A phenylalanine on a loop of the target, flanked by a valine and a second phenylalanine, gives this site its character. The target is a transcriptional regulator from Mycolicibacterium, possibly a single domain of it, and the binder is a helical miniprotein of 81 residues. Every structure and binding outcome described here is computed, and none is measured.

Target sequence: MSHRFQGRCRYCDESFTVSQGDGVFFHLLHCDRCGEAKPIGFEELGELHLRYLESLPNGHCLLDAHRDAYVRVHIAVEPVSTADYRAGVHALAGECGCGGRFRFDAPPRCPVCRSTRITLAQGSGNQSM

Starting binder: MTEIELAKLAKKEFEEKLEKNKNMSINEALELLYEIVKKYIKPESFIFIFAQHAFRFLKKEGIDAFDAQDEVFDFLKRKQQ

Predicted structure:
Amino acid sequence: MSHRFQGRCRYCDESFTVSQGDGVFFHLLHCDRCGEAKPIGFEELGELHLRYLESLPNGHCLLDAHRDAYVRVHIAVEPVSTADYRAGVHALAGECGCGGRFRFDAPPRCPVCRSTRITLAQGSGNQSM
Amino acid sequence: MTEIELAKLAKKEFEEKLEKNKNMSINEALELLYEIVKKYIKPESFIFIFAQHAFRFLKKEGIDAFDAQDEVFDFLKRKQQ
């Protein structure tokens, strides 16, 4: 299943693919200036991500039962606050080549004019590669 | 050893074998990773560890993250048949 949608800029009429929402193995952040998407993998986050999973009220993983089993067999880690987790993810994500920063709260943007006024069509299948 | 330490050993062995055989195709590398993780990791953790390491590998190969995610699931589906 794809988190890629067909977007159309309401300002300049450009059509493009929009990447939005987390994947099964990563968070998807956007540059707060140009809107470039950057996936930050859970394996890249390492123990920080395990500390995040430990902080969840029901011990939920973002994956299926196999991921829950992995968390249950790990040695105890100290949980992390949501604020500290997000700060750590932002630090790993770093700066965009355009000078902006990758952030959880940044919206996607038109690649031509950087407008956030985008109409999305829900994708339902494969996109041509 | 803890599961974390075993996962790091599996990753290290995989990276070493990739370095020694730079002509390995992506599918061959995924098969290698599958066998390496199976050697180190308990059955109940296997899918999680393999999937995370496979995703990281595919991303390092320049594959878009959503395509890499789909490939990990497609690979696991083929192995489960």

In the starting model, the binder's third and fourth helices gather around the target's Val24, Phe25 and Phe26. The third also runs past the target's Glu43 and Tyr70, while the first reaches Leu50 and His74. Each trial swaps binder residues in the running best, initially this design.

In complex with the target, the I4S variant is predicted to have reduced affinity. The binder's Ile4 rests against the target's Leu50 and His74, whereas serine only grazes Glu47. A short, polar side chain probably leaves this nonpolar surface uncovered, and the swap is dropped.

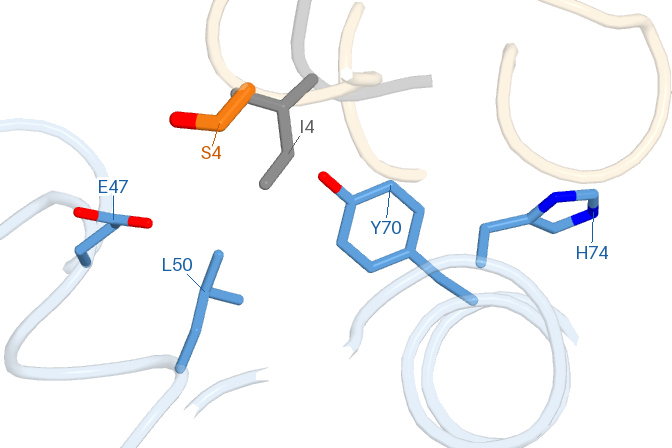
I4S near the target's Glu47, Leu50 and His74, with the old side chain in gray, the new one in orange and target residues in blue. These views use one predicted model apiece and draw its polar contacts as dashes; some don't hold up in repeat predictions, and the text doesn't count them.

When V72W is introduced, predicted binding weakens. The binder's Val72 lies against the target's Phe25, but tryptophan cannot be placed reliably. Its double ring may be too large for a space that suits valine, which stays.

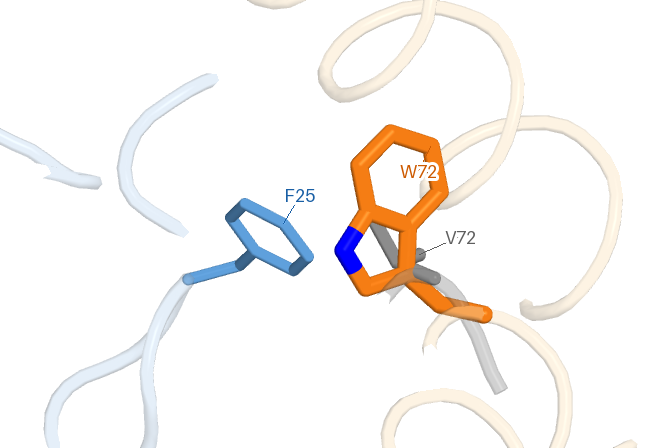
V72W beside the target's Phe25.

Following F73Y, the binder is expected to bind far more weakly. Its Phe73 covers the target's Val24 and Phe25, and the tyrosine version has no dependable pose. The only addition is a hydroxyl, which may be costly to bury among nonpolar groups without a hydrogen-bond partner. Phenylalanine is retained.

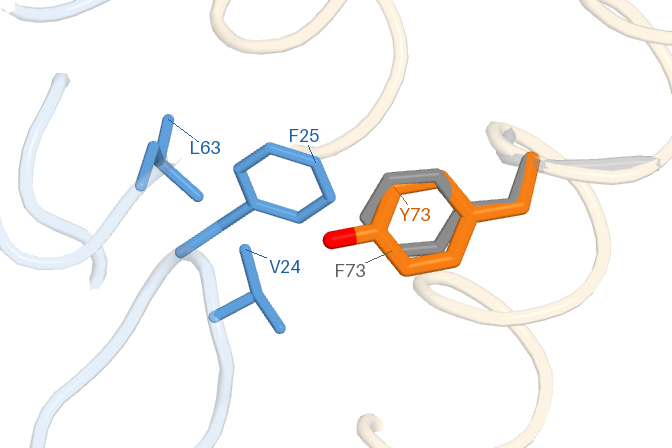
F73Y, laid onto the earlier design's pose, with the target's Val24, Phe25 and Leu63.

Given Q69K, the model expects greatly diminished binding. The binder's Gln69 lies over the target's Val24 and Phe25 and hydrogen-bonds to the Val24 backbone. Lysine's placement is uncertain, but exchanging a neutral amide for a longer, charged group plausibly spoils that close fit. The swap is set aside.

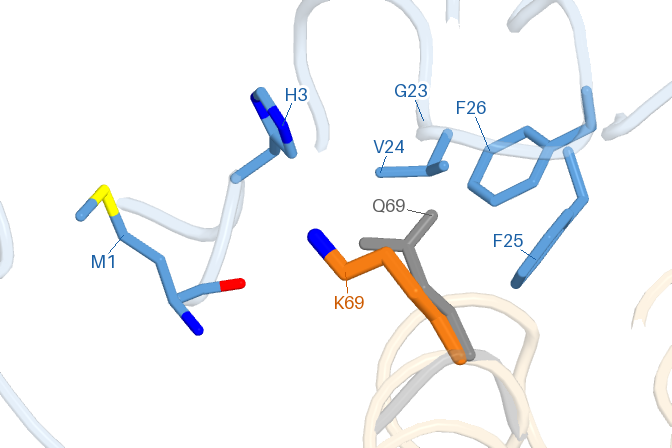
Q69K, superimposed on the earlier design's pose, near the target's Val24, Phe25 and Phe26.

Predicted binding with Q52Y/H53N worsens. Both original residues touch the target's Glu43, and the binder's Gln52 hydrogen-bonds to its backbone. Neither replacement settles into a trustworthy position, so the loss cannot be assigned to one of them, and neither is kept.

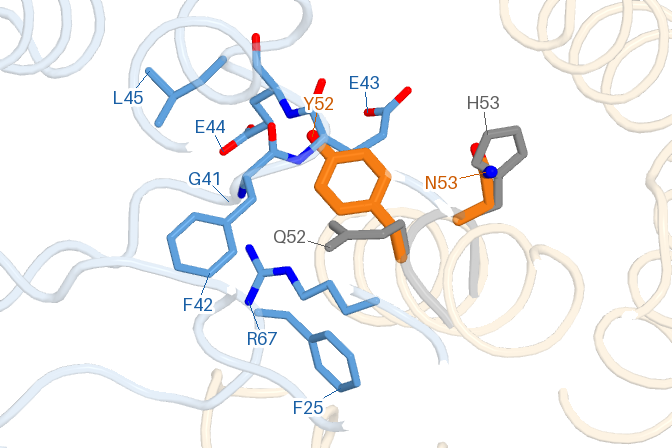
Q52Y/H53N, overlaid on the earlier design's pose, around the target's Phe42, Glu43 and Glu44.

A51G is modelled as an affinity-enhancing change. The binder's Ala51 presses on the target's Phe25, which glycine scarcely reaches. Elsewhere, the binder's Glu3 and Ile4 gain the target's Ile75 and its Lys11 settles against Glu43, while its Phe48 leaves Tyr70. Glycine usually destabilizes a helix, but removing the methyl group here may let the binder seat itself better around Phe25. This variant becomes the running best.

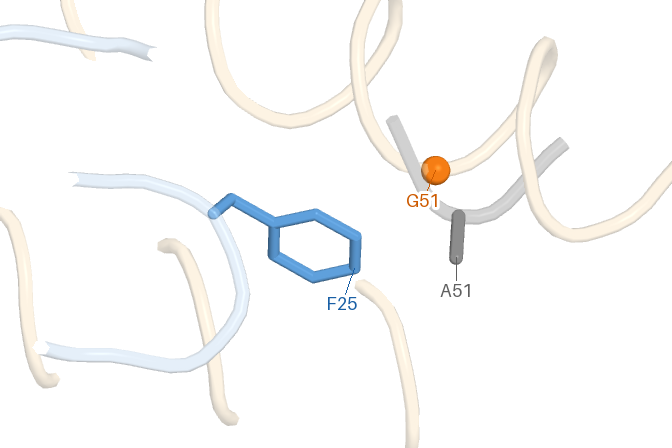
A51G next to the target's Phe25.

When E44G/F66Y is introduced into the running best, predicted binding is essentially unchanged. The binder's Glu44 leans on the target's Tyr70, a contact that glycine nearly abolishes. At binder position 66, tyrosine keeps the target's Phe26 and Leu28, trades Ser2, Arg4 and Ser19 for His3, and hydrogen-bonds to the backbone of Gln20 and Gly21. A loss and a gain may cancel, or both may be minor. The pair is not adopted.

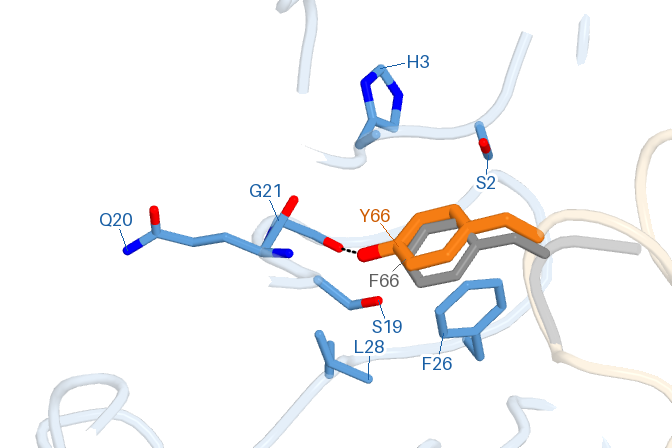
F66Y among the target's His3, Gln20, Gly21, Phe26 and Leu28.

With G51A/Q52N in place, the binder is predicted to bind much more weakly. Alanine restores the contact with the target's Phe25, and the shorter Asn52 keeps the target's Glu43 but loses Phe42. The binder's Asp67 also loses its salt bridge to the target's Arg4, and its Glu3 leaves Ile75, although its Arg56 gains a bridge to Glu44. Undoing the glycine swap probably contributes, but the share due to Asn52 is unknown. Both are discarded.

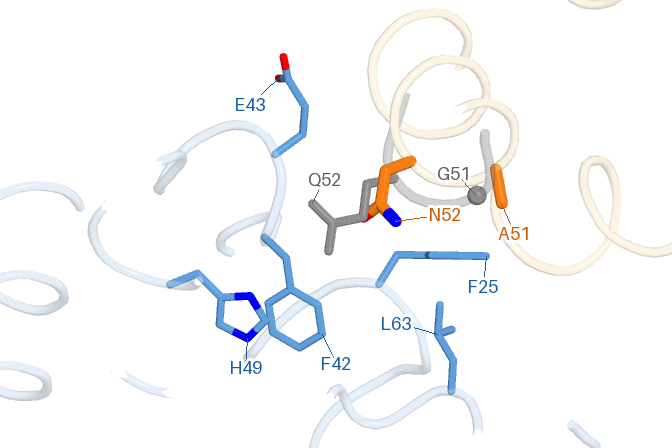
G51A/Q52N with the target's Phe25, Phe42 and Glu43.

For E44S/D70P, the model expects sharply diminished binding. Serine only brushes the target's Ala69, Tyr70 and Val73, where the binder's Glu44 had rested on Tyr70. Binder position 70 makes no lasting contact as either aspartate or proline, and contacts elsewhere are both gained and lost. Proline lacks the backbone NH that a helix needs, so it may distort the fourth helix, though its effect is not isolated. The running best stands.

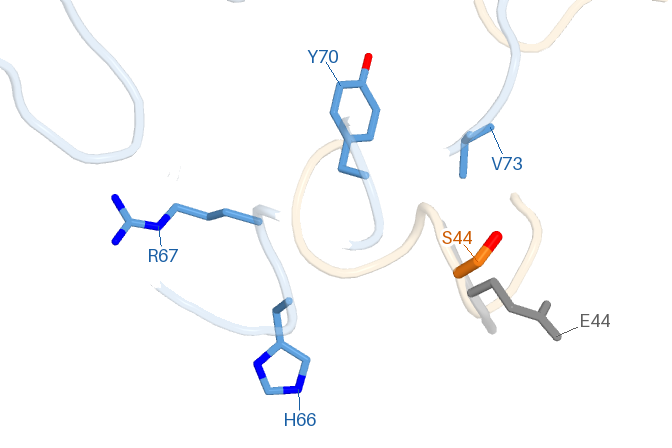
E44S near the target's Tyr70 and Val73.

Computed binding with A65M worsens greatly. The binder's Ala65 sits against the target's Phe26 and Pro39, and methionine keeps these while adding Leu28. However, the binder's Gln69 comes off the target's Phe25, and its Glu3 moves from Ile75 to Tyr70. The longer side chain seems to wedge the surfaces apart, costing more than the added contact repays. Alanine remains.

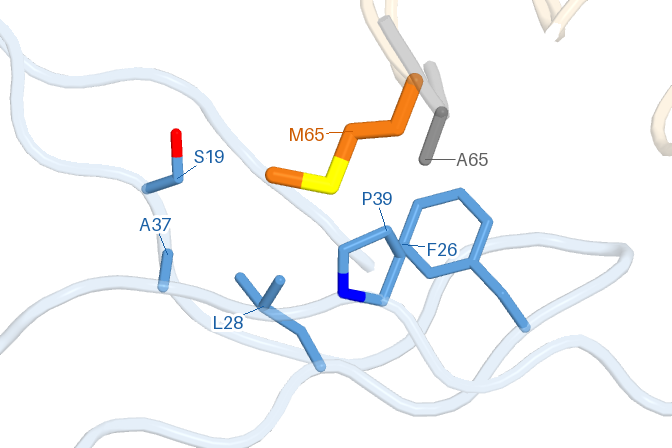
A65M against the target's Phe26, Leu28 and Pro39.

The E3R/A65Y variant is predicted to have far lower affinity. The binder's Glu3 had touched the target's Ile75, and its Ala65 had touched Phe26 and Pro39. Neither new side chain is placed with confidence. Crowding by tyrosine would agree with the methionine result, but the charge reversal may also matter. The pair is rejected.

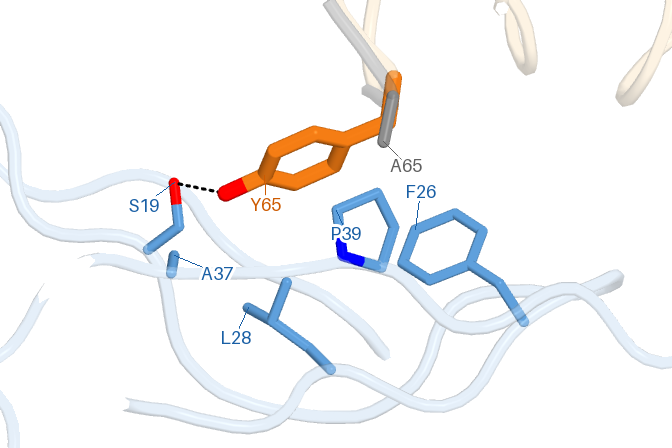
A65Y near the target's Phe26, Leu28 and Pro39.

When I47W/G51L/F73I is introduced, modelled binding is severely weakened. Tryptophan builds on a faint contact with the target's Arg67, and leucine reaches Phe25, Leu62 and Leu63. Isoleucine, in contrast, gives up the target's Phe25 and hardly meets Val24. The whole binder shifts, and its first helix loses contacts with the target's Glu43, Leu50 and Ile75. Bulk at position 51 and the missing ring at 73 are both plausible causes, and none of the swaps is kept.

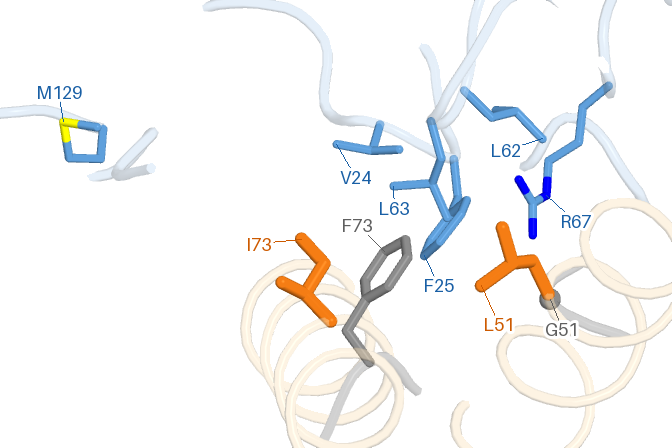
G51L and F73I around the target's Val24, Phe25, Leu62 and Leu63.

Following E3F/I4V/A65L, the binder is expected to bind far more weakly. Phenylalanine keeps the contact with the target's Ile75, but valine loses Ile75 and only skims Leu50. Leucine meets the target's Phe26 and Pro39, as alanine does. Less coverage at position 4 and more bulk at 65 both echo earlier losses, though they cannot be separated here. The running best is unchanged.

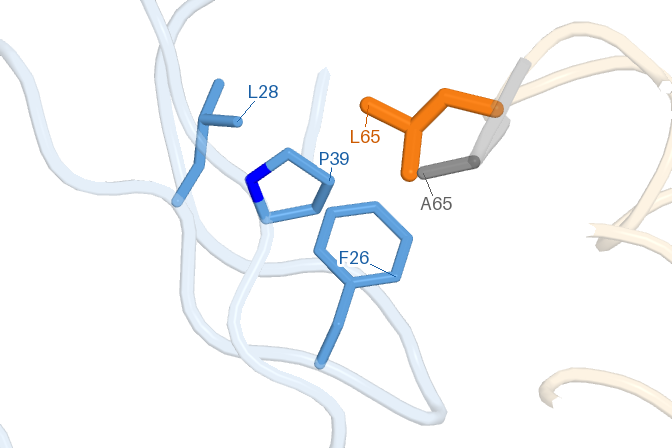
A65L with the target's Phe26, Leu28 and Pro39.

Given R56D/F66Y, the model expects improved binding. The binder's Tyr66 again lies on the target's His3, Phe26 and Leu28, with a hydrogen bond to the Gly21 backbone. Aspartate replaces the salt bridge between the binder's Arg56 and the target's Glu43 with a close pairing of like charges, which by itself does not explain a gain. Compensation may come from the binder's His53, now hydrogen-bonded to Glu43, and its Phe73, now reaching the target's Leu62. Since F66Y also appeared in a neutral pair, the credit stays with the combination, which becomes the running best.

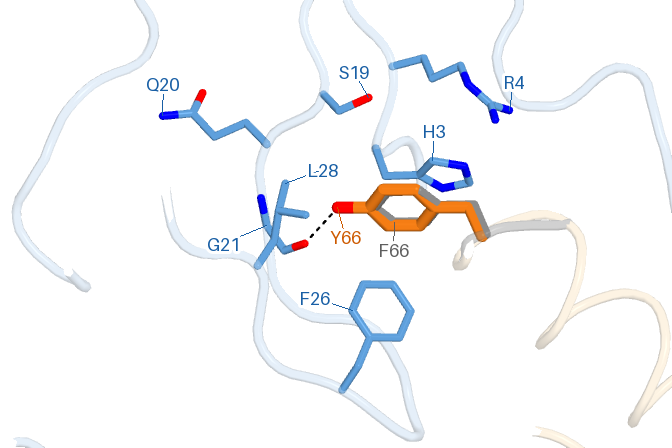
F66Y with the target's His3, Gly21, Phe26 and Leu28.

Predicted binding with S45D worsens. Serine lightly touches the target's Tyr70 and Val71, and aspartate just as lightly touches Val73. The clearer change is at the binder's Phe48, which loses the target's His60, Leu63 and Ile75. A charge beside this largely nonpolar patch may disturb the packing, despite some gains elsewhere. Serine is kept.

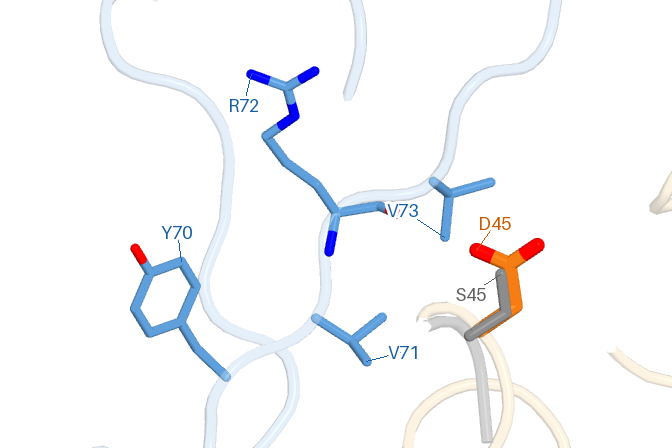
S45D near the target's Tyr70, Val71 and Val73.

I4W/Q52N/H53Q is computed to be an affinity-enhancing change. Tryptophan keeps isoleucine's contacts with the target's Leu50 and Ile75 and extends over Gly46 and Glu47. The binder's Asn52, like the glutamine before it, makes only glancing contacts. Its Gln53 gives up the hydrogen bonds to the target's Glu43, but its Asp56 no longer holds a like charge close to that residue. Broader coverage and relieved repulsion could each help, and the three swaps are carried forward together.

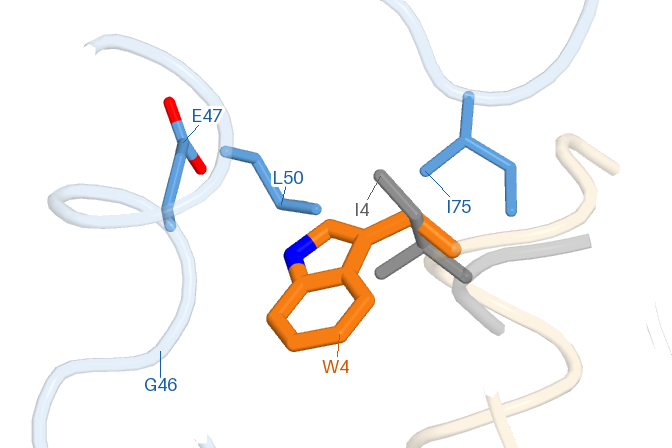
I4W against the target's Gly46, Glu47, Leu50 and Ile75.

The best design overall is therefore I4W/A51G/Q52N/H53Q/R56D/F66Y. It is predicted to bind far better than the starting binder, and its interface is modelled with confidence.

Final binder: MTEWELAKLAKKEFEEKLEKNKNMSINEALELLYEIVKKYIKPESFIFIFGNQAFDFLKKEGIDAYDAQDEVFDFLKRKQQ

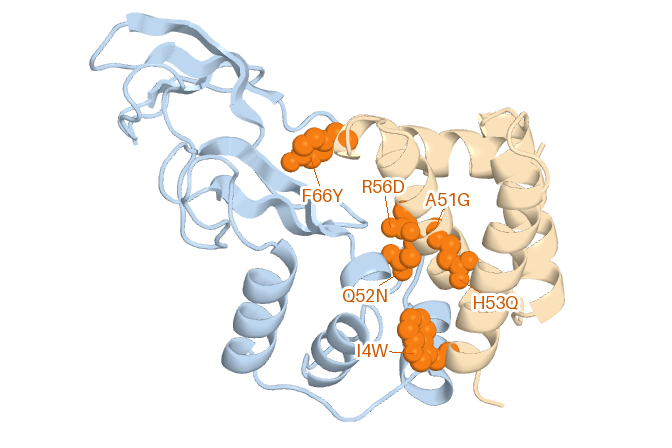
The final complex, with the target in pale blue, the binder in pale orange and side chains that differ from the start as orange spheres.

The predictions favor a close fit around the target's Val24, Phe25 and Phe26. On the binder, this means phenylalanine at 55 and 73, a compact valine at 72, glutamine at 69 for its backbone hydrogen bond, and very little bulk at 51 and 65, where glycine and alanine do best. An aromatic ring at 66 covers the target's Phe26 and Leu28, and a tyrosine there can also bond to the Gly21 backbone.

On the target's helices, the models favor large hydrophobic side chains, with the binder's Trp4 and Phe48 covering Leu50 and Ile75. Salt bridges persist from the binder's Asp64 and Asp67 to the target's Arg4, from its Lys11 to Glu43, and from its Lys59 to Glu44, though no trial swaps these residues. The predictions argue against enlarging binder positions 51, 65 or 72, placing a small polar residue at 4, adding a hydroxyl at 73, or introducing aspartate at 45 or lysine at 69. Proline within the fourth helix is also suspect.